# Mutating an antibody Fv against ribosomal protein uL6

The starting design is an antibody Fv modelled against large ribosomal subunit protein uL6, with its VH and VL domains straddling a target helix and reaching the loops and strands on either side.

Target sequence: MAYKASSIIRGMIEGVTNGFIKELNIVGVGYKAAVAGKNLNLALGFSHPVNLPIPTGITVETPKPTIIIIKGIDKEQVGQFAALIRSYKMPEPYLGKGILYKDEKIIRKAGKAAGK

Starting design: VH: QVQLQQSGPELVRPGASVKMSCKASGYTSTDYLMHWVKQRPGQALEWIGMIIFGEATPTLNQKFRGKATLNVDKSSNTAYMQLSSLTSEDSAVYYCARRGPGLKYWGQGTTLTVSS VL: DIQMTQSPASLSASVGETVTITCRASENIYNLLTWYQQKQGKSPQLLVYNADDLAEGVPSRFSGSGSGTQFSLKINSLQPEDFGGYFCQHNFFSSSTFGGGTKLEVK

In silico complex, binder last:
Amino acid sequence: MAYKASSIIRGMIEGVTNGFIKELNIVGVGYKAAVAGKNLNLALGFSHPVNLPIPTGITVETPKPTIIIIKGIDKEQVGQFAALIRSYKMPEPYLGKGILYKDEKIIRKAGKAAGK
Amino acid sequence: QVQLQQSGPELVRPGASVKMSCKASGYTSTDYLMHWVKQRPGQALEWIGMIIFGEATPTLNQKFRGKATLNVDKSSNTAYMQLSSLTSEDSAVYYCARRGPGLKYWGQGTTLTVSS
Amino acid sequence: DIQMTQSPASLSASVGETVTITCRASENIYNLLTWYQQKQGKSPQLLVYNADDLAEGVPSRFSGSGSGTQFSLKINSLQPEDFGGYFCQHNFFSSSTFGGGTKLEVK
């Protein structure tokens, strides 16, 4: 209890002073993101754009249509929202398309092309 | 092709704890959302929580705080759920599922029977 | 928490009929609604996501519609393999709610 509560309090203090940030990159022709009001809109080749409400305590910026920056004072919330966004288009191992964390490496299998 | 293999059925006494597993194979993205779902016989699905596989960050349904604990082992690509202080109300089938836009990949379920 | 009210709870129909199942959300969920099929003794299978996008391999006789608080799943010309359970789900960020389910039984 005390250890867990202390860790949570430290994370909140760090968030207020420094902020927690996750950056996502979108790879794929025609795939893009834009912030519109309190929503994040994702064009990912579905029938309609995905319209995600931005949670309280989260700030989202799209400096380019292929870059999503998620900020907040709560590290767990920032990570969870980033993972949610990424889940709408997980990276494809052979084509490299999808929504990736900034430092994420895509594992590409050389044999896939031969089996096509 | 992503496959989720869950551990086998469990028969336990009230008051005990049980730990069940969900091993992912086929596609090895390191950061995805694994969900856990409960279904009692003849009843609706009930969401237990989720965990970010790569960062091991859990979120629980409030109803399952103190009941369920979610963990992952990245090296074996396996998610775990522990249920504690078991009662007959915990007898159910438990599923793991991997999120895309919805829950696209499901394990086969683990049947838990709590019997005195 | 968002409540999902699914109706009807059970439905009897014959092969070849068209049926509609509905879900109502307690507040605006945009198009963030998912439909699943679950046959007895089996895991749920994804049918529709984002309210009206068919999952890979799902027959075109299935269709989803709706936005906001009112959603429907329509099954045209029922086939024998379509009988079973159906569930809707709202799943966003740190919360998820399933509807109560619909049993679709052969008449």

Numbering is sequential along each chain rather than by an antibody scheme. Antibody residues are labelled VH or VL, and unlabelled residues belong to the target.

The helix runs from about K75 to Y88. VH L33, VH I52 and VH R99 lie along it, while VH S29 and VH D31 hydrogen bond to R86. VL F92 and VL F93 cover a largely hydrophobic patch that includes target L52, P53, P55 and F81, and VL Y49 and CDR-L2 meet the loop from F46 to H48.

All structures and effects described here come from computation, not from experiment. Each mutant is made from, and compared with, the best design so far, called the parent sequence.

## The central helix and its flanking loops

The first mutant combines VH Y27F and VH I52R, and predicted binding is greatly reduced. In the parent, VH Y27 of CDR-H1 rests on P93 and hydrogen bonds to the backbone of P91, while VH I52 of CDR-H2 lies against Q80 and A83. Phenylalanine lacks the hydroxyl, and arginine brings a long, charged side chain to a close helix contact. The mutant cannot be placed reliably on the target, and neither mutation can be singled out.

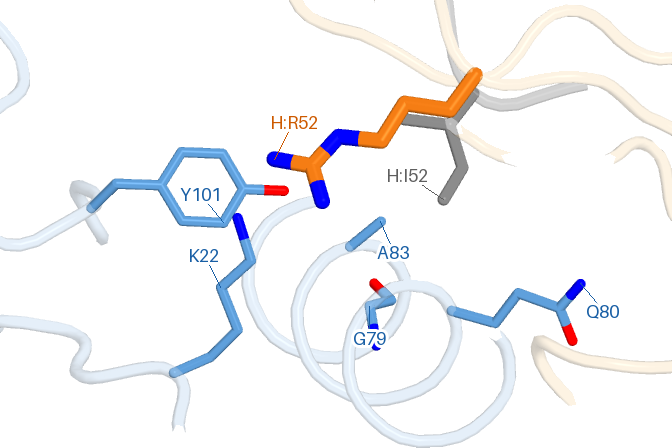
VH I52R laid onto the parent pose near target K22, G79, Q80, A83 and Y101, with the old side chain gray, the new one orange and target residues blue. These views use one predicted model apiece and draw its polar contacts as dashes; the discussion ignores those that don't recur across predictions.

With VH P101R alone, computed binding goes down sharply. This CDR-H3 proline sits against the rings of F46 and Y88. Replacing it changes both the packing surface and the freedom of the backbone, which the loop may not accommodate in this sequence. No dependable pose emerges to show where the arginine goes.

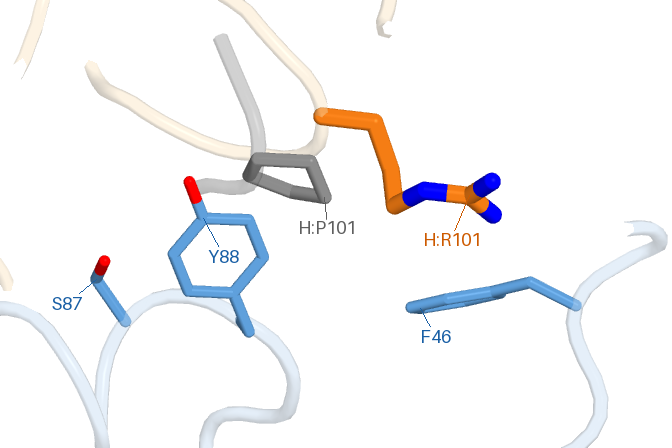
VH P101R with target F46, S87 and Y88.

Pairing VH P58R with VL N50R puts the mutant far behind in the prediction. Both original residues are marginal contacts: VH P58 in CDR-H2 grazes Q80, and VL N50 in CDR-L2 just reaches F46, V50 and Y88. A light contact need not mean there is room for arginine, although crowding is only a guess, since the mutant's placement is uncertain.

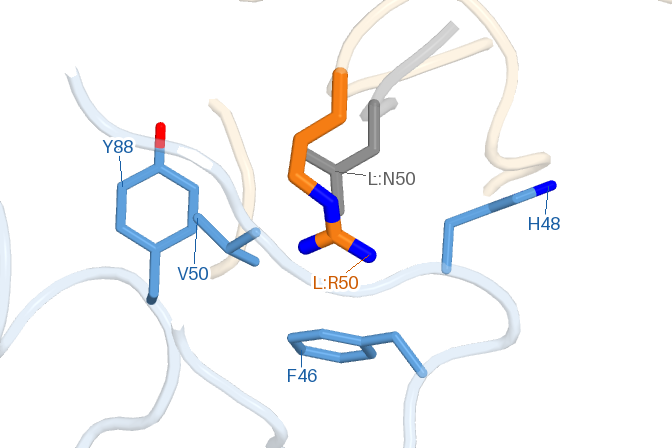
VL N50R with target F46, H48, V50 and Y88.

VH Y27D and VH S29A, both in CDR-H1, together lower computed binding by a wide margin. Aspartate replaces the ring on P93 with a short, charged group, and alanine removes the hydroxyl available to R86. Either change could matter, but the model yields no trustworthy complex in which to examine them.

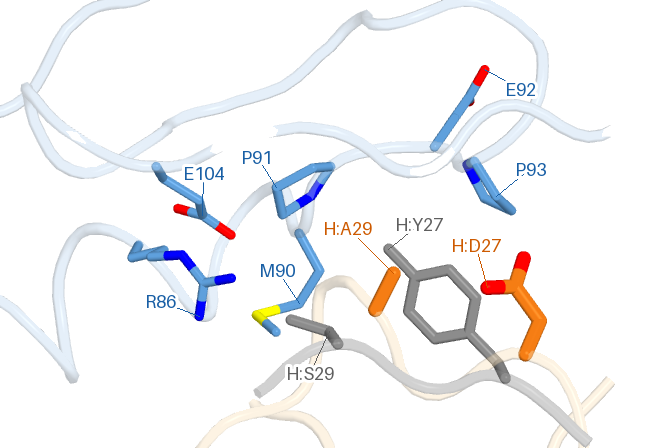
VH Y27D and VH S29A laid onto the parent pose near target R86, P91, E92 and P93.

For VH Y27V with VL Y30Q, predicted binding is much reduced. Each tyrosine lies against a target proline, VH Y27 on P93 and VL Y30 of CDR-L1 on P53. Aromatic faces pair well with proline rings, so giving up both may loosen opposite edges of the interface. The mutant has no well-defined pose.

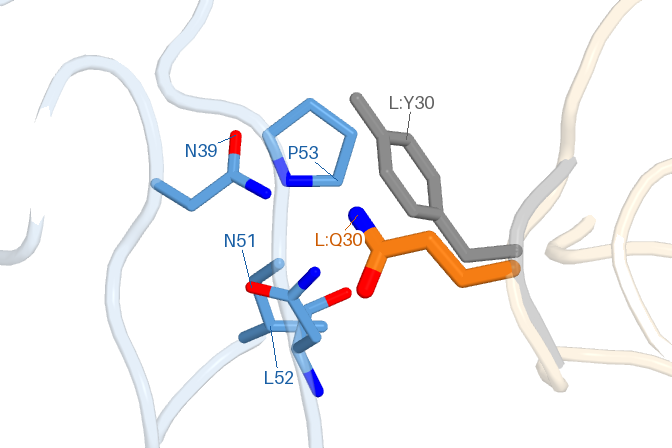
VL Y30Q laid onto the parent pose near target N39, N51, L52 and P53.

The mutant carrying VL Y30R and VL S94D comes out far behind in the prediction. It removes the aromatic ring beside P53 and puts a charge in CDR-L3, where VL S94 only brushes Q80. Again no reliable complex is found. Both VL Y30 replacements are consistent with a preference for tyrosine, but neither is tested alone. The starting design remains the parent sequence.

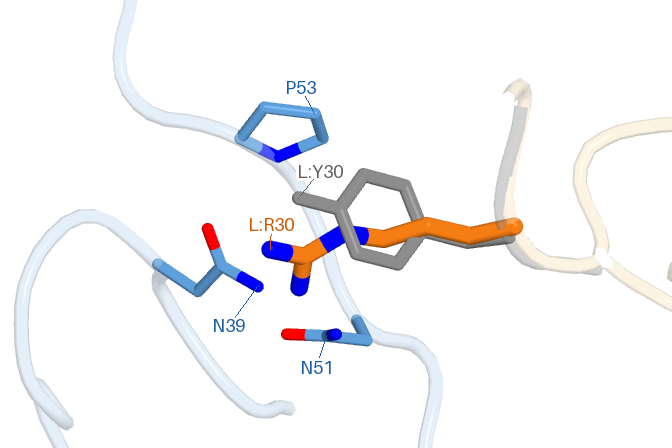
VL Y30R laid onto the parent pose near target N39, N51 and P53.

## Hydrophobic surfaces around A83, F46 and P53

When VH I52L is combined with VL Y49W, predicted binding is improved. VH L52 keeps the contacts with Q80 and A83 and also reaches G79. VL W49, a framework residue, extends from F46 to V50 and Y88. Leucine's branching may better fit the shallow helix surface, and the larger indole may better cover the aromatic patch, but the credit cannot be divided.

Elsewhere, VH D31 gains a hydrogen bond to Y101, VH L33 reaches L84, VL L32 moves from target L52 to P53, and VL D53 loses its hydrogen bonding to S47. Both mutations enter the parent sequence.

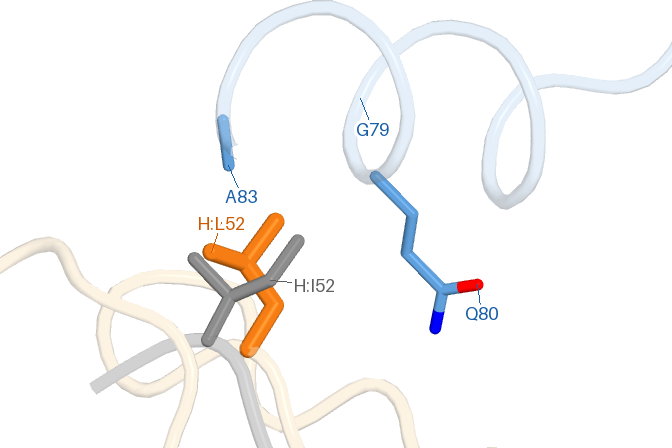
VH I52L with target G79, Q80 and A83.

Next come VH L33I and VL L32T, and computed binding falls steeply. In the parent, VH L33 of CDR-H1 covers A83 and L84, and VL L32 of CDR-L1 touches P53. Both replacements branch closer to the backbone, and threonine is also shorter and more polar. They may fail to reproduce leucine's reach, though there is no credible pose to confirm this.

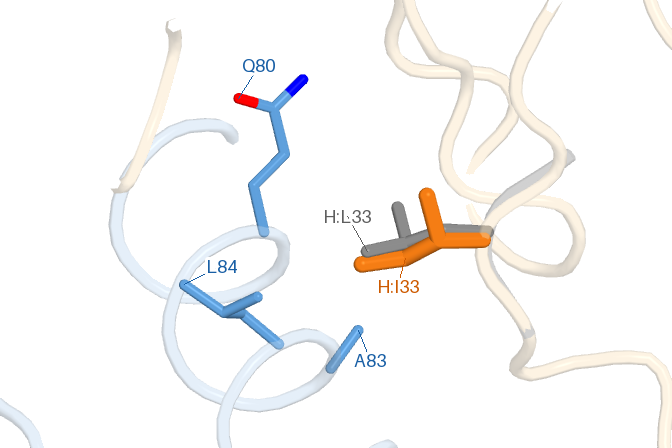
VH L33I with target Q80, A83 and L84.

## The rim around R86 and P93

VH S29N leaves predicted binding essentially unchanged. The serine's hydrogen bond to R86 disappears, the asparagine finds no lasting partner, and VH R99 loses its hydrogen bond to S87. These bonds appear to contribute little on balance, as is common where water can substitute. The mutation is not kept.

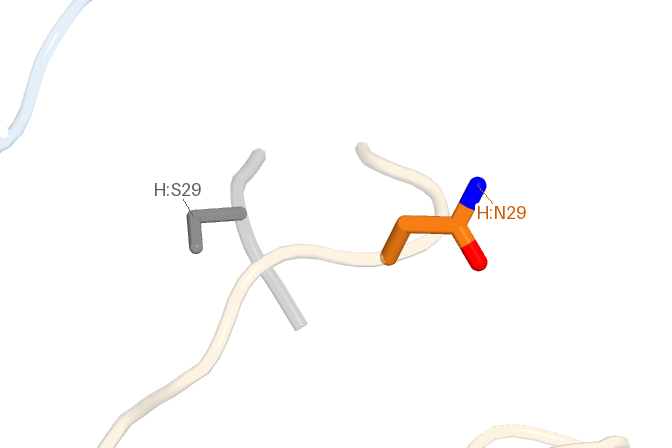
VH S29N, with the parent laid onto the new pose and no target residue near enough to draw.

With VH S29Q and VL F93H together, computed binding goes down. The Fv adopts a different pose, in which VH Q29 lies by target L52 and P53 instead of R86, and VL H93 meets P93. In the parent, VL F93 of CDR-L3 nestles among P55, Q77, Q80 and F81. The more polar histidine may hold that site poorly, although its effect is not isolated.

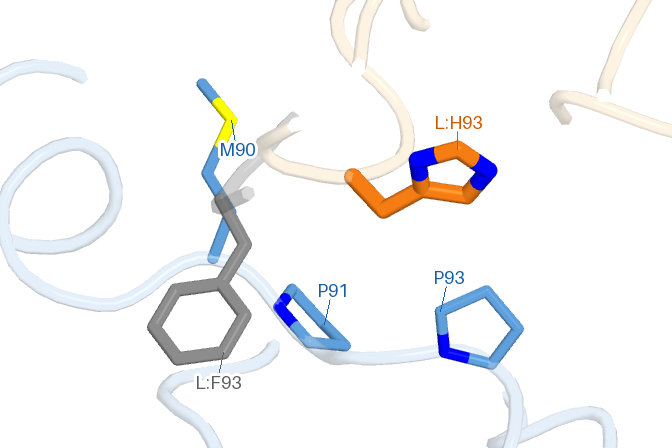
VL F93H near target M90, P91 and P93, with the parent laid onto the new pose.

The single mutant VH Y27N comes out about level in the prediction. In the current parent the tyrosine simply leans on P93, and asparagine preserves that contact. An aromatic ring therefore seems unnecessary here, a warning against blaming the earlier double mutants on this position alone. The parent sequence keeps its tyrosine.

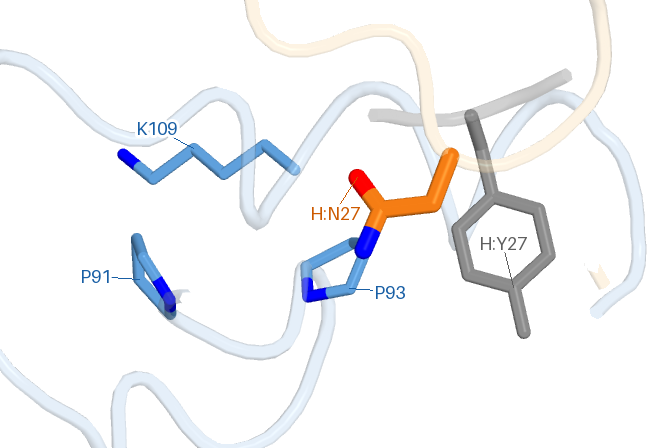
VH Y27N with target P91, P93 and K109.

VH G100R in CDR-H3 reduces predicted binding. The glycine only skims S87, whereas the arginine lies against M90 and forms a salt bridge with E92, and VL D53 regains a hydrogen bond to S47. These added contacts do not explain the result. The cost of ordering a long side chain, or of straining the loop, might outweigh them.

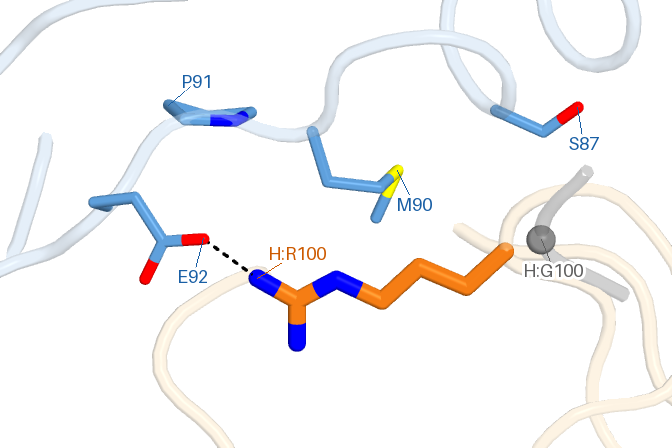
VH G100R with target S87, M90, P91 and E92.

## The helix around Q80 and F81

Combining VH S29A with VH T57Q sends computed binding far down. VH A29 loses the bond to R86 and makes no stable contact. VH Q57 in CDR-H2 stays against E76, as the threonine does, and adds a backbone hydrogen bond to Q80, but the pose shifts and VH D31 loses its bond to Y101. Since VH S29N tolerates losing the R86 bond, that loss alone is an unlikely explanation.

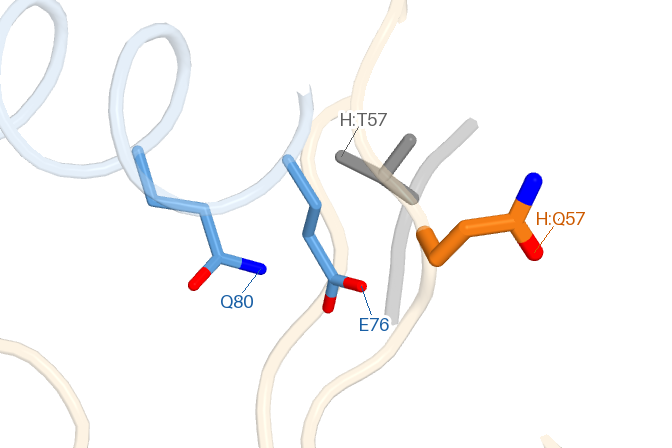
VH T57Q with target E76 and Q80.

VH L52T with VL F92R comes out behind in the prediction. The parent's VH L52 covers G79, Q80 and A83, and its VL F92 sits among target L52, P53, F81 and L84. The mutant docks differently: VH T52 has no consistent partner, while VL R92 lies against I107 and bonds through its backbone to R86. Making both hydrophobic contacts polar plausibly undermines the original arrangement.

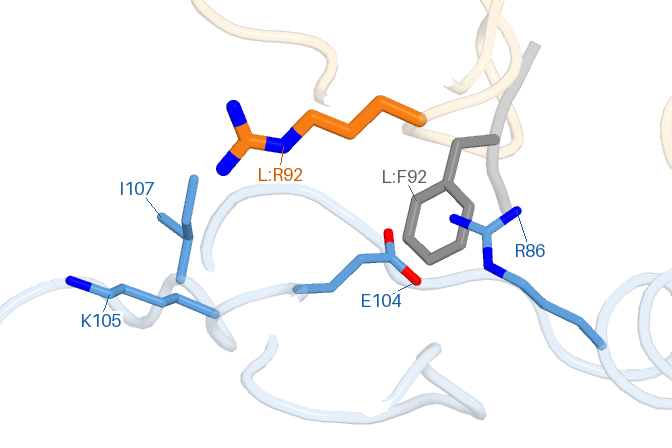
VL F92R near target R86, E104, K105 and I107, with the parent laid onto the new pose.

With VH T57S alone, computed binding goes up. Serine keeps the contact with E76 and adds hydrogen bonds to Q80 through its backbone and side chain. Dropping threonine's methyl group may let the hydroxyl and the loop settle against the helix. Glutamine makes the backbone bond too, so the small hydroxyl side chain is the likelier advantage. This mutation joins the parent sequence.

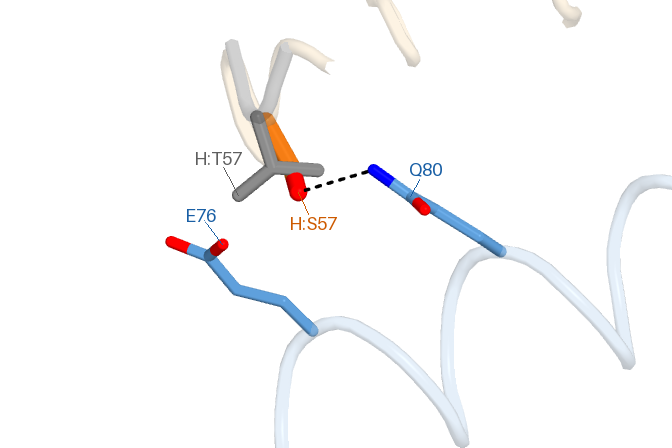
VH T57S with target E76 and Q80.

## The helix around S87 and neighbouring surfaces

The CDR-H3 double mutant VH G100S and VH P101R comes out ahead in the prediction. In this parent, VH G100 makes a backbone hydrogen bond to S87 and VH P101 rests on Y88. Afterwards VH S100 only grazes S87 and M90, but VH R101 lies across F46 and Y88, pairs backbone to backbone with S87, and hydrogen bonds to the backbone of Y88. Arginine suits the exposed carbonyls at a helix end, which may offset the nearby positive charge of K89.

VH P101R alone greatly reduces predicted binding in the starting design, so context evidently matters. The neighbouring serine may reshape the loop, but the parent has also changed, including VL W49 on the same aromatic patch. Both mutations are carried forward.

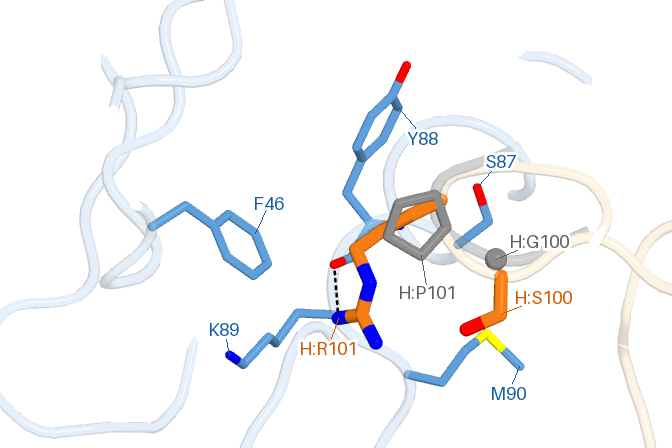
VH G100S and VH P101R with target F46, S87, Y88, K89 and M90.

After the charge reversal VH D31K in CDR-H1, predicted binding is reduced. Lysine retains the backbone hydrogen bond to R86 and the packing against Y101, but loses aspartate's hydrogen bond to that tyrosine. The site probably prefers an acceptor, and a positive charge near R86 may add a penalty.

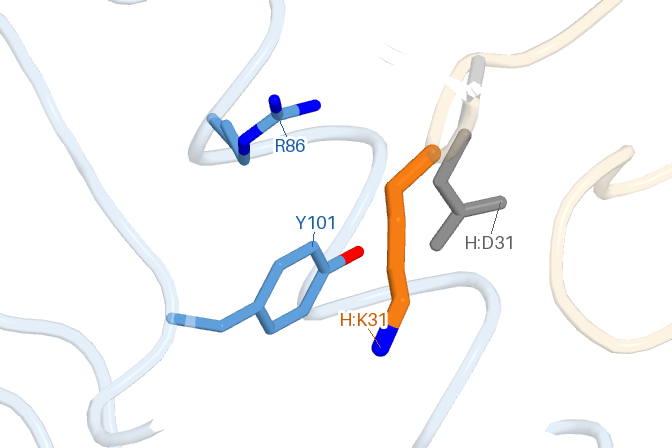
VH D31K with target R86 and Y101.

VL L32Y in CDR-L1 lowers computed binding sharply. The tyrosine keeps leucine's contact with P53, adds packing against target L52, and hydrogen bonds to the target backbone at N51 and L52. Meanwhile VL F92 loses F81, and VL F93 gains L84. The bulkier ring may disturb the neighbouring phenylalanines, although the contacts do not readily account for so large a drop. The leucine is retained.

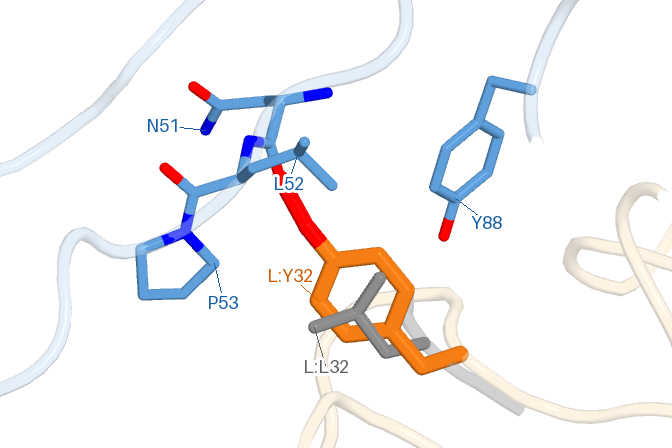
VL L32Y with target N51, L52, P53 and Y88.

## The whole interface

The best design carries VH I52L, VH T57S, VH G100S, VH P101R and VL Y49W. Its predicted binding is greatly improved over the start, and its interface is modelled with confidence.

Final design: VH: QVQLQQSGPELVRPGASVKMSCKASGYTSTDYLMHWVKQRPGQALEWIGMILFGEASPTLNQKFRGKATLNVDKSSNTAYMQLSSLTSEDSAVYYCARRSRGLKYWGQGTTLTVSS VL: DIQMTQSPASLSASVGETVTITCRASENIYNLLTWYQQKQGKSPQLLVWNADDLAEGVPSRFSGSGSGTQFSLKINSLQPEDFGGYFCQHNFFSSSTFGGGTKLEVK

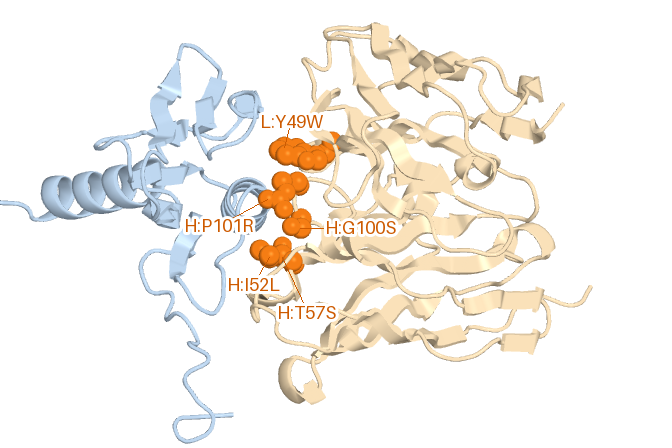
The whole final complex, with the target pale blue, the Fv pale orange and the side chains that differ from the start as orange spheres.

The predictions favor closely fitted hydrophobic side chains along and beside the target helix. VH L33 and VH L52 cover the surface around G79, A83 and L84, VL F92 and VL F93 occupy the patch around P55 and F81, and VL Y30 and VL L32 meet P53. VL W49 shares F46 and Y88 with VH R101, an arginine favored only in the design that also has VH S100. Much of this evidence comes from paired mutations, so it supports combinations more firmly than individual residues.

Among polar contacts, the clearest preferences are serine at VH 57 for Q80 and aspartate over lysine at VH 31 for Y101. The rim positions VH 27 and VH 29 each accept asparagine with little predicted effect.

The predictions disfavor arginine at VH 100, tyrosine at VL 32, and combinations that put polar or charged groups in place of the central leucines and phenylalanines. Extra contacts alone are a poor guide on this target, where computed binding goes up with changes that refine the fit while preserving the hydrophobic core of the interface.